# Fitting a minibinder to the helical surface of Dps

How does a small protein grip a surface where oily side chains lie right beside charged ones? Covering nonpolar atoms is generally favorable, but taking water away from a charge is costly unless a polar partner replaces it. This is the problem posed by our site on Dps, a ferritin-like DNA-binding protein and ferroxidase. All structures and binding outcomes here come from computation, and none is measured.

Target sequence: MATKQITIPAAQGDLARPSGVAQYLTPVVHDLVALAVNAKQAHWHVRGTNFVGVHEFLDEVVAHAQDASDEVAERIVALGLPVDARIATVADRTTTPVLSDGFQQSNVTIREMVAQLDAAIVTVYAAVDGLDSVDPVSQDIVIALAQQLDKDRWFLASHIAE

Starting minibinder, 84 residues: SEEELRRELTEHAFAIVLAVAKNRGVEVSEERLRELAEEIADLVLRAAKYPEERERLKREVVEEYGIPAKLFEALVSYAEKAMQ

Computed backbone of the complex, before any changes:
């Protein structure tokens, strides 16, 4: 017997405090910083079919990820809390998968960068869910981010024509 | 094409149900997540095509699937833009 609803666990304590909000936002910062680094690496090393389109679009992904990471990090700081996004911390905490080193054909690059985006998108959607009815300002930030990442994924994935 | 959009919406819906399940500590098989994603994508596509049904479909997603209303609205907005 299939159920349509994802079962909601019993209500947790009050997550409206700044530390509760930061718990959802900090992993987003980590994945966005990693995404920006990995998108730039891919931008430098992509070759082959659709090179110009993929090469140029990856640099847009970098810009979007950098701008978004700044916005999310500044929200955490505005709530009075630090965010640790040093390189060692990001490498340890990011959910983004490992990117291949060296030159790659564009179809491989696209698949790997879609996987990067998918990981970040899951983290962002978890933040949207966790912030629902808790902090509407933070939730609005991560909703806008989700829309941007979904669009970036769509544009990138569209380069793999069958 | 509508077939391509449906596939894309299913991928987005899959990411949403996966994230919600993880956030709420609910274990759901990948097969079950795919089924939920396909159902949600259909509701999103219908809401984008038929604005008069949007409030009813939004309520269905919230009540039957437990997905935040704002996530449904974001997906419908995505679908509307893609349909242009």
């Amino acid at each position: 017997m299939a159920t349509k609803q994802i079962t909601i666990p019993a209500a947790q304590g009050d997550l409206a405090r700044p530390s509760g909000v930061a718990q959802y936002l900090t992993p987003v910062v980590h994945d966005l910083v990693a995404l920006a680094v990995n998108a730039k690496q891919a931008h430098w090393h992509v070759r082959g079919t659709n090179f110009v389109g993929v090469h140029e679009f990856l640099d847009e992904v970098v810009a979007h990820a950098q701008d978004a990471s700044d916005e999310v990090a500044e929200r955490i700081v505005a709530l009075g809390l630090p965010v640790d996004a040093r390189i060692a911390t990001v490498a340890d905490r990011t959910t983004t998968p490992v990117l291949s080193d060296g030159f790659q054909q564009s179809n491989v690059t696209i698949r790997e960068m879609v996987a990067q985006l998918d990981a970040a998108i899951v983290t962002v959607y978890a933040a949207v869910d966790g912030l629902d009815s808790v902090d509407p300002v933070s939730q609005d930030i991560v909703i806008a981010l989700a829309q941007q990442l979904d669009k970036d994924r769509w544009f990138l994935a569209s380069h793999i024509a069958e | 094409s509508e077939e391509e959009l449906r596939r894309e919406l299913t991928e987005h819906a899959f990411a949403i149900v996966l994230a919600v399940a993880k956030n709420r500590g609910v274990e759901v098989s990948e097969e079950r997540l795919r089924e939920l994603a396909e159902e949600i994508a259909d509701l999103v596509l219908r809401a984008a095509k038929y604005p008069e049904e949007r409030e009813r479909l939004k309520r269905e997603v919230v009540e039957e699937y437990g997905i935040p209303a704002k996530l449904f609205e974001a997906l419908v907005s995505y679908a509307e833009k893609a349909m242009q």

Each variant is made from, and compared with, the current lead, meaning the best design so far.

## Helix 1 and its flanking contacts

Are H12N, I16V and E64D together expected to increase the binder's affinity for the target?

Result: No; a large decrease is expected. In the starting design, binder H12 hydrogen-bonds to target D150 and binder I16 rests on target Y125, while E64 in helix 3 makes a backbone hydrogen bond with target Q5. The variant cannot be placed reliably on the target, so we cannot tell which of the three shorter side chains matters.

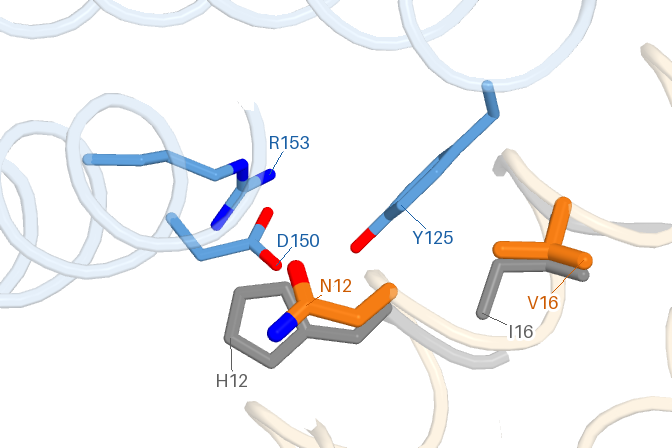
H12N and I16V laid onto the earlier pose near target Y125, D150 and R153, with old side chains gray, new ones orange and target residues blue. The close-ups each come from a single predicted structure, whose polar contacts are dashed; the text follows the consensus of the predictions, so the two can differ.

Should V20R and K70Y go into an affinity-maturation round?

Result: No; they are predicted to undermine binding severely. Binder V20 lies against target I6 and D129. K70, in helix 4, forms a salt bridge with target D140, hydrogen-bonds to Q139 and touches I143. Arginine may crowd the first site, and tyrosine cannot supply the charge at the second, but without a dependable pose both explanations are guesses.

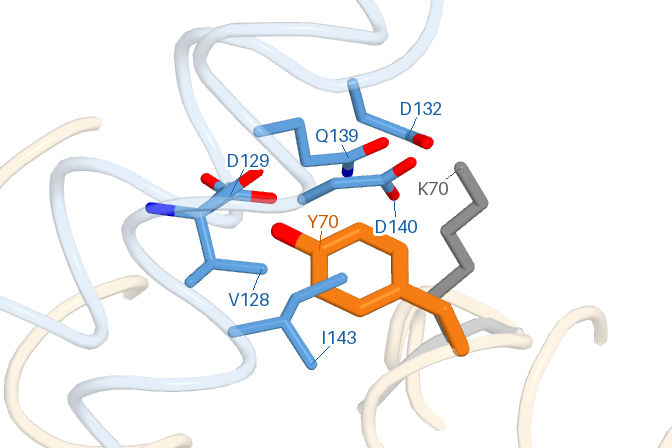
K70Y laid onto the earlier pose, with target Q139, D140 and I143 among its neighbors.

Is the variant with I16K and R32A expected to keep, gain or lose binding?

Result: It is expected to lose a great deal, and its placement is uncertain. Lysine brings a charge to where binder I16 covers target Y125. In helix 2, alanine removes the long side chain of R32, a residue that touches target A2 and T3 and bonds to the T3 backbone. Either edit could be costly.

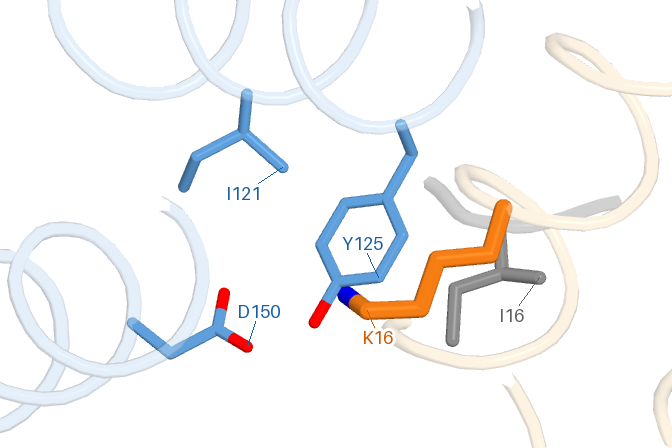
I16K beside target I121, Y125 and D150.

How would you rate A15L as a modification to the binder?

Result: Highly beneficial, by prediction, and it becomes the current lead. Binder A15 reaches only target Y125, whereas leucine keeps that contact and extends to D118 and V122. The larger nonpolar side chain probably fills space that alanine leaves open between helix 1 and the target.

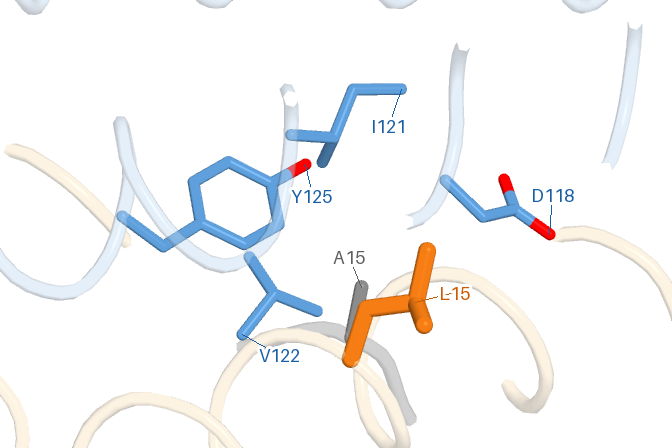
A15L among target D118, I121, V122 and Y125.

## Helices 2 to 4 and the loop before helix 4

Is the combination of R32I, E64H and L71E a gain or a loss for binding?

Result: A large predicted loss, with no trustworthy pose. In the current lead, R32 has no steady partner, E64 touches target K4, and L71 sits on target Y125 and V128. Placing a carboxylate on that nonpolar pair is the natural suspect, although no variant tests it alone.

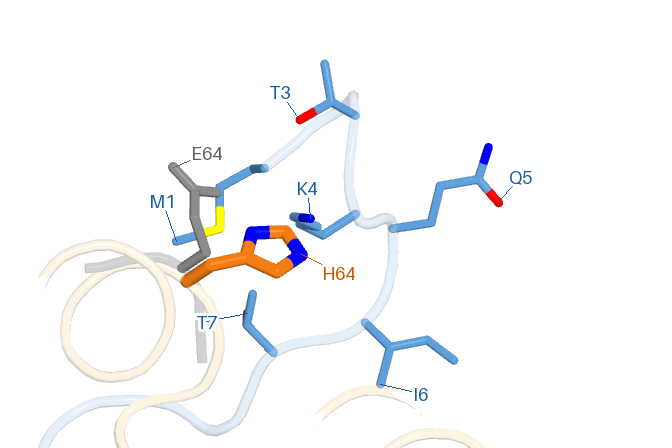
E64H laid onto the earlier pose near target T3, K4, Q5 and I6.

Would we expect I16F, E64Y and K70Y to raise affinity?

Result: No; a steep fall is expected. Three aromatic rings replace binder side chains that meet target Y125, K4 and I143, respectively, and position 70 gives up the charge that pairs with target D140. K70Y again appears in a variant with no reliable pose, but again it has company, so the blame remains unassigned.

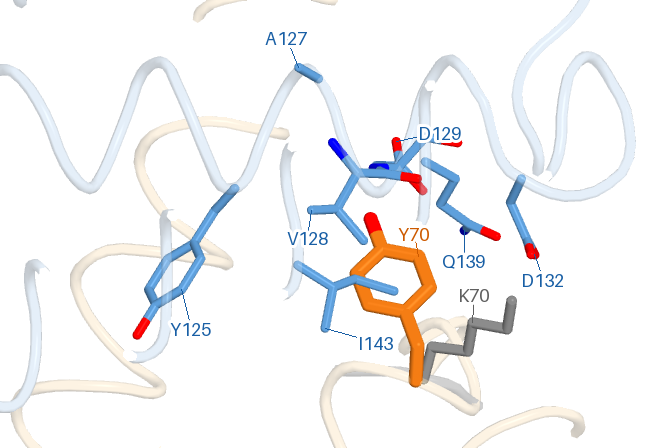
K70Y laid onto the earlier pose near target V128, D132, Q139 and I143.

Do P68T and Y78F belong in the maturation round?

Result: Yes; they are predicted to boost binding, and both enter the current lead. In the binder's loop, proline simply rests against target D129 and D132. Threonine, which can donate a hydrogen bond, makes one to D129 and still touches D132. In helix 4, Y78 only grazes target W154, while phenylalanine settles against W154 and D150.

The salt bridge to target R153 also passes from binder E11 to E8, and binder N23 and L36 lose links to target Y24 and I6. Neither edit can claim the gain alone.

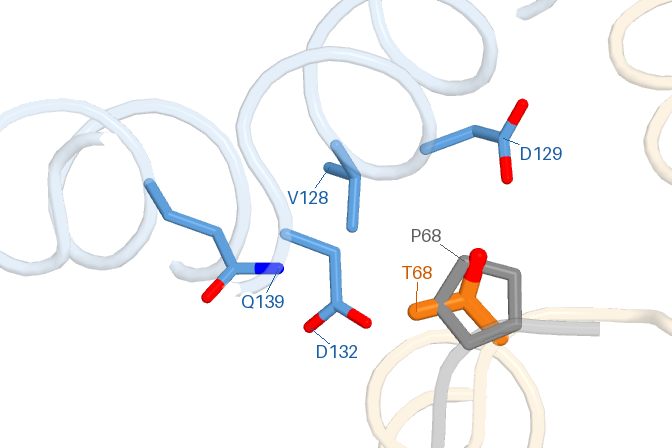
P68T near target V128, D129, D132 and Q139.

## The target-facing sides of helices 1 and 4

Will A19W keep, gain or lose binding?

Result: It is predicted to lose heavily. Binder A19 nestles among target V122, Y125 and A126, and the tryptophan variant finds no convincing pose. A methyl group that already touches three residues probably leaves no room for an indole. Compare position 15, one turn away, where an alanine with a single partner can grow to leucine.

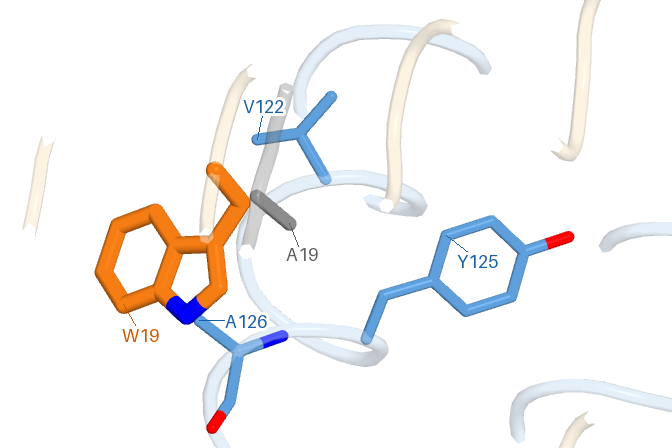
A19W laid onto the earlier pose against target V122, Y125 and A126.

How should we rate S77K?

Result: Very harmful, according to the prediction. Serine and lysine alike merely brush target Q147 from helix 4, so the local contacts do not explain the drop. Elsewhere, binder N23 regains its bond to target Y24, but binder E8, V17 and T68 lose interactions with target R153, I6 and D129, respectively. The binder may sit differently as a whole.

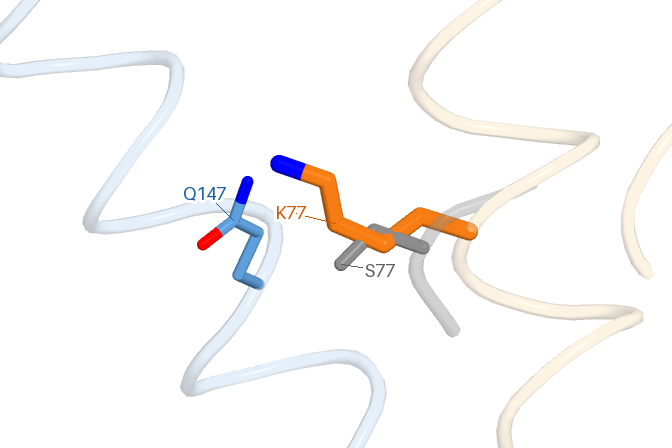
S77K next to target Q147.

Taken together, are H12R, V26I and E64D a gain or a loss?

Result: A large loss, as modelled. In the current lead, H12 hydrogen-bonds to both target Y125 and D150, and arginine trades those bonds for a salt bridge to D150. Binder loop residue 26 loosens its contact with target I8, while position 64 stays at the fringe of target K4. A new salt bridge evidently does not guarantee a better design.

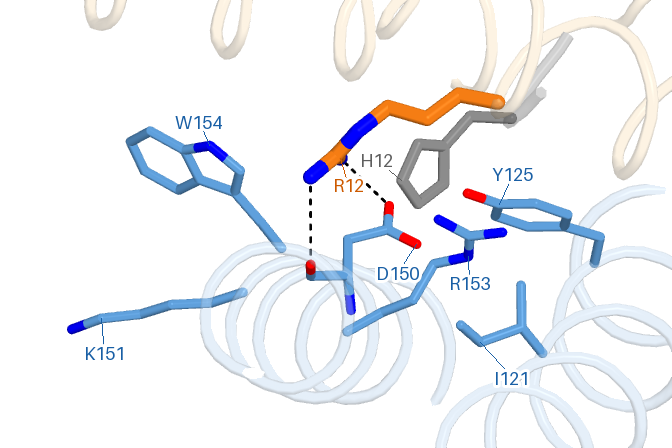
H12R amid target Y125, D150, K151, R153 and W154.

Is K81M expected to increase affinity?

Result: Yes, an increase is expected, and the edit joins the current lead. Binder K81, near the end of helix 4, has no lasting target contact, whereas methionine lies against target K151 and W154. A flexible, uncharged chain plausibly suits both the indole and the hydrocarbon stem of the target lysine, without bringing two positive charges together.

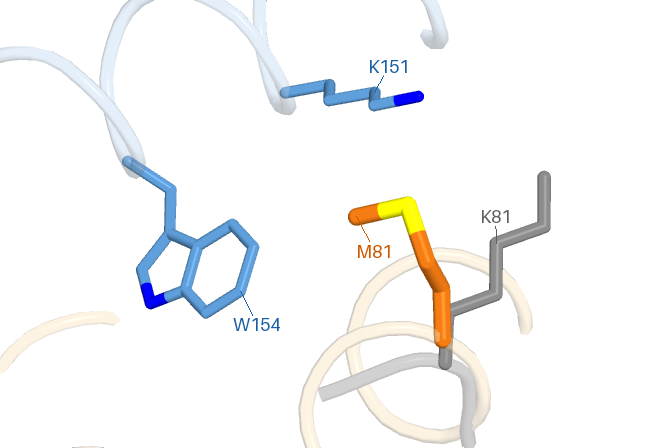
K81M beside target K151 and W154.

## Around the target's N-terminal tail

Should L36Q go into the maturation round?

Result: Optional; predicted binding is about the same, and the current lead keeps leucine. Binder L36, in helix 2, touches target K4 and I6. Glutamine holds neither, and binder R32 loses its bond to the backbone of target T3. These particular tail contacts seem to contribute little.

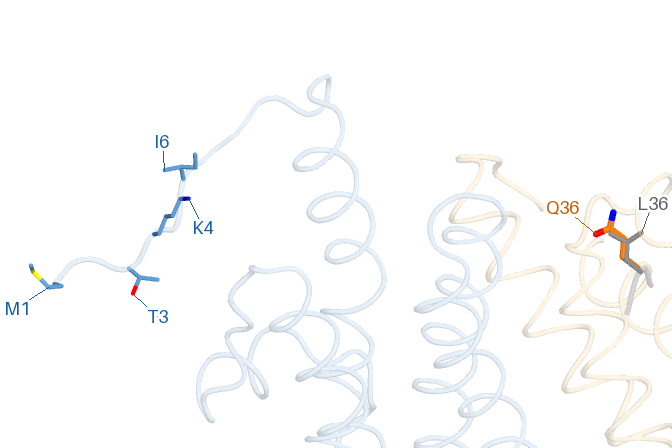
L36Q near target M1, T3, K4 and I6.

Do you expect the variant with E35L and E39D to keep, gain or lose binding?

Result: A large loss is predicted. Binder position 35 has no steady target contact before or after, and position 39 gives up only a glancing touch of target K4. Farther off, binder H12 loses its hydrogen bonds to target Y125 and D150, and binder N23 its bond to target A126. The contacts do not show how these helix 2 edits bring that about.

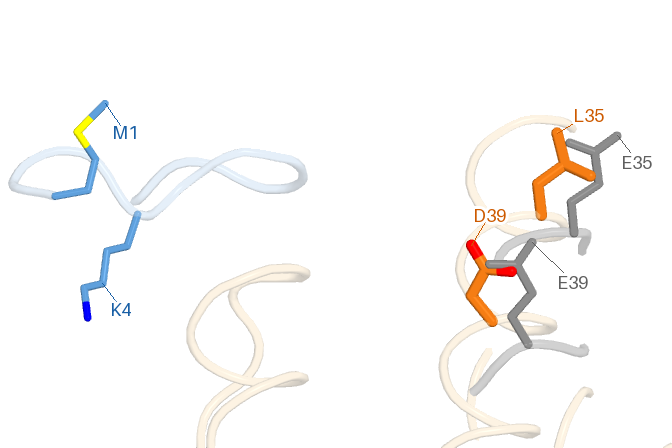
E39D and E35L with target M1 and K4.

What rating would you give E64Y, T68P and F78Y together?

Result: Strongly harmful, as computed. Binder Y64 touches target T3 and K4 in place of the backbone bond to Q5. The other edits restore the starting residues: P68 cannot donate a hydrogen bond to target D129, though Y78 still meets target D150 and W154. The drop agrees with the earlier gain from T68 and F78, but E64Y may share the blame.

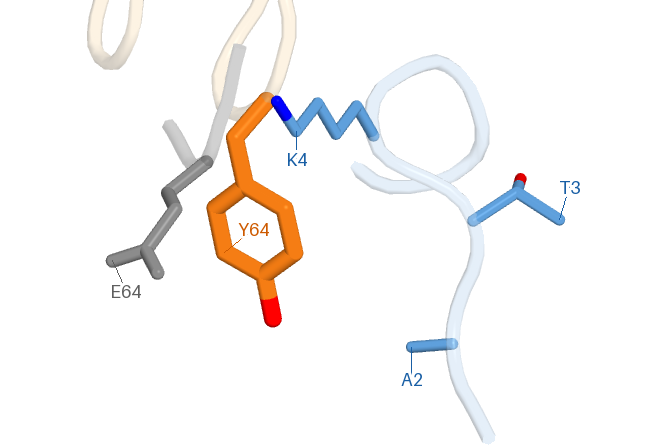
E64Y alongside target A2, T3 and K4.

## The central patch and its polar rim

Is N23I a gain or a loss, in your view?

Result: A predicted loss. Binder N23, in helix 1, hydrogen-bonds to target D129 and the backbone of A126. Isoleucine touches both, along with target Y24, but its side chain can form neither bond. The added packing apparently fails to pay for covering polar groups without satisfying them.

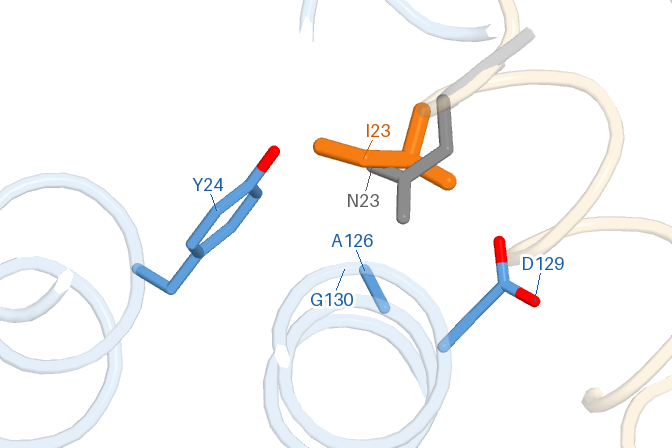
N23I among target Y24, A126, D129 and G130.

Is H12R on its own expected to increase affinity?

Result: No; a large decrease is expected. Arginine forms a salt bridge with target D150 and bonds to its backbone, but it loses histidine's bond to target Y125 and brings a positive charge close to target R153. Binder N23 and T68 also lose hydrogen bonds. Histidine's size and two-way bonding probably fit this spot, which is consistent with the poor showing of the earlier variants carrying H12N or H12R.

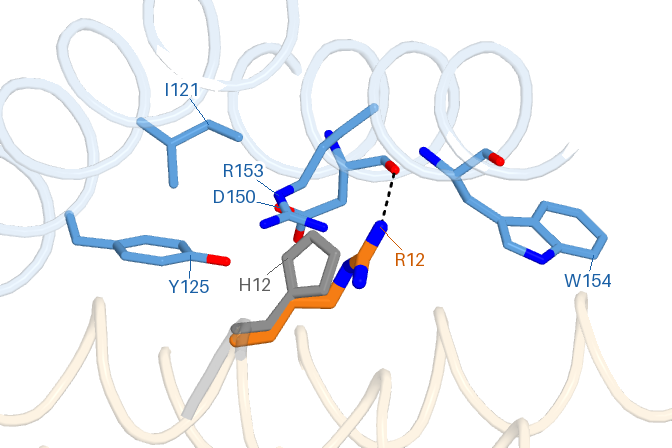
H12R with target I121, Y125, D150, R153 and W154.

Should I16V, E64N and A74L go into the maturation round?

Result: Yes; together they are predicted to strengthen binding, and all three are carried forward. Binder A74 has no steady partner, whereas leucine reaches from helix 4 to target V128, I143, A146 and Q147. Binder V16 keeps the contact with target Y125, and N64 only skims target Q5.

Filling that largely nonpolar patch makes A74L the likeliest contributor, but no variant isolates it. Notice that I16V also appears in the first variant: an edit from an unfavorable combination can still belong to a favorable one.

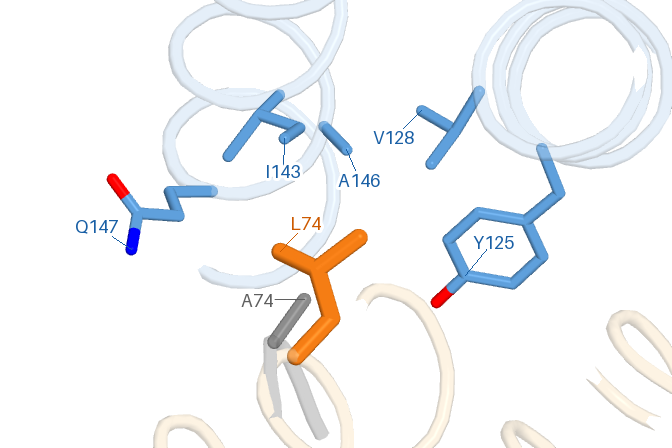
A74L near target Y125, V128, I143, A146 and Q147.

## The whole interface

The best design overall carries A15L, I16V, E64N, P68T, A74L, Y78F and K81M. It is predicted to bind far better than the start, and its interface is modelled with confidence.

Final sequence: SEEELRRELTEHAFLVVLAVAKNRGVEVSEERLRELAEEIADLVLRAAKYPEERERLKREVVENYGITAKLFELLVSFAEMAMQ

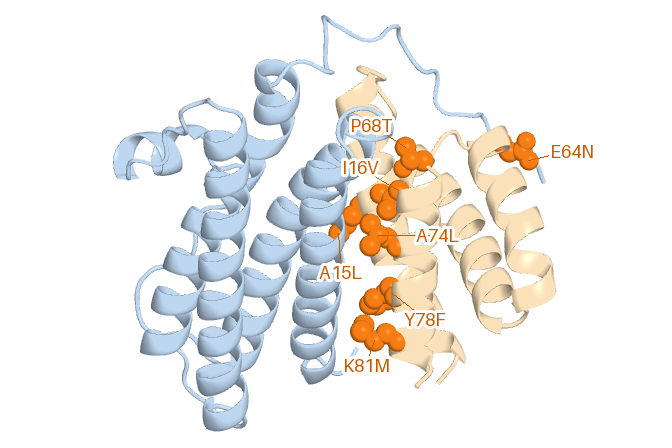
The final complex, with the target pale blue, the binder pale orange and side chains that differ from the start as orange spheres.

What, then, does this target want? The predictions favor a nonpolar face built from binder helices 1 and 4. Leucines at 15, 71 and 74 cover the stretch around target V122, Y125, V128 and I143, supported by a modest aliphatic residue at 16, alanine at 19 and valine at 20. Binder F78 and M81 extend that face over target W154.

At the rim, they favor well-fitted polar partners: binder H12 for target Y125 and D150, and binder N23 for target A126 and D129. The best design also pairs binder E8 with target R153 and binder R24 with target D129, though neither position is varied. It keeps K70 against target I143 and T68 beside target D129 and D132, although the threonine's hydrogen bond does not persist in the final model.

The predictions disfavor tryptophan at binder position 19, arginine at 12, lysine at 77 and a purely nonpolar replacement at 23. With less certainty, because the edits come in groups, they also warn against charges at 16, 20 and 71, aromatic rings at 16, 64 and 70, and the pairing of E35L with E39D. Added bulk is favored where open nonpolar surface lies within reach and the existing polar partners can stay in place.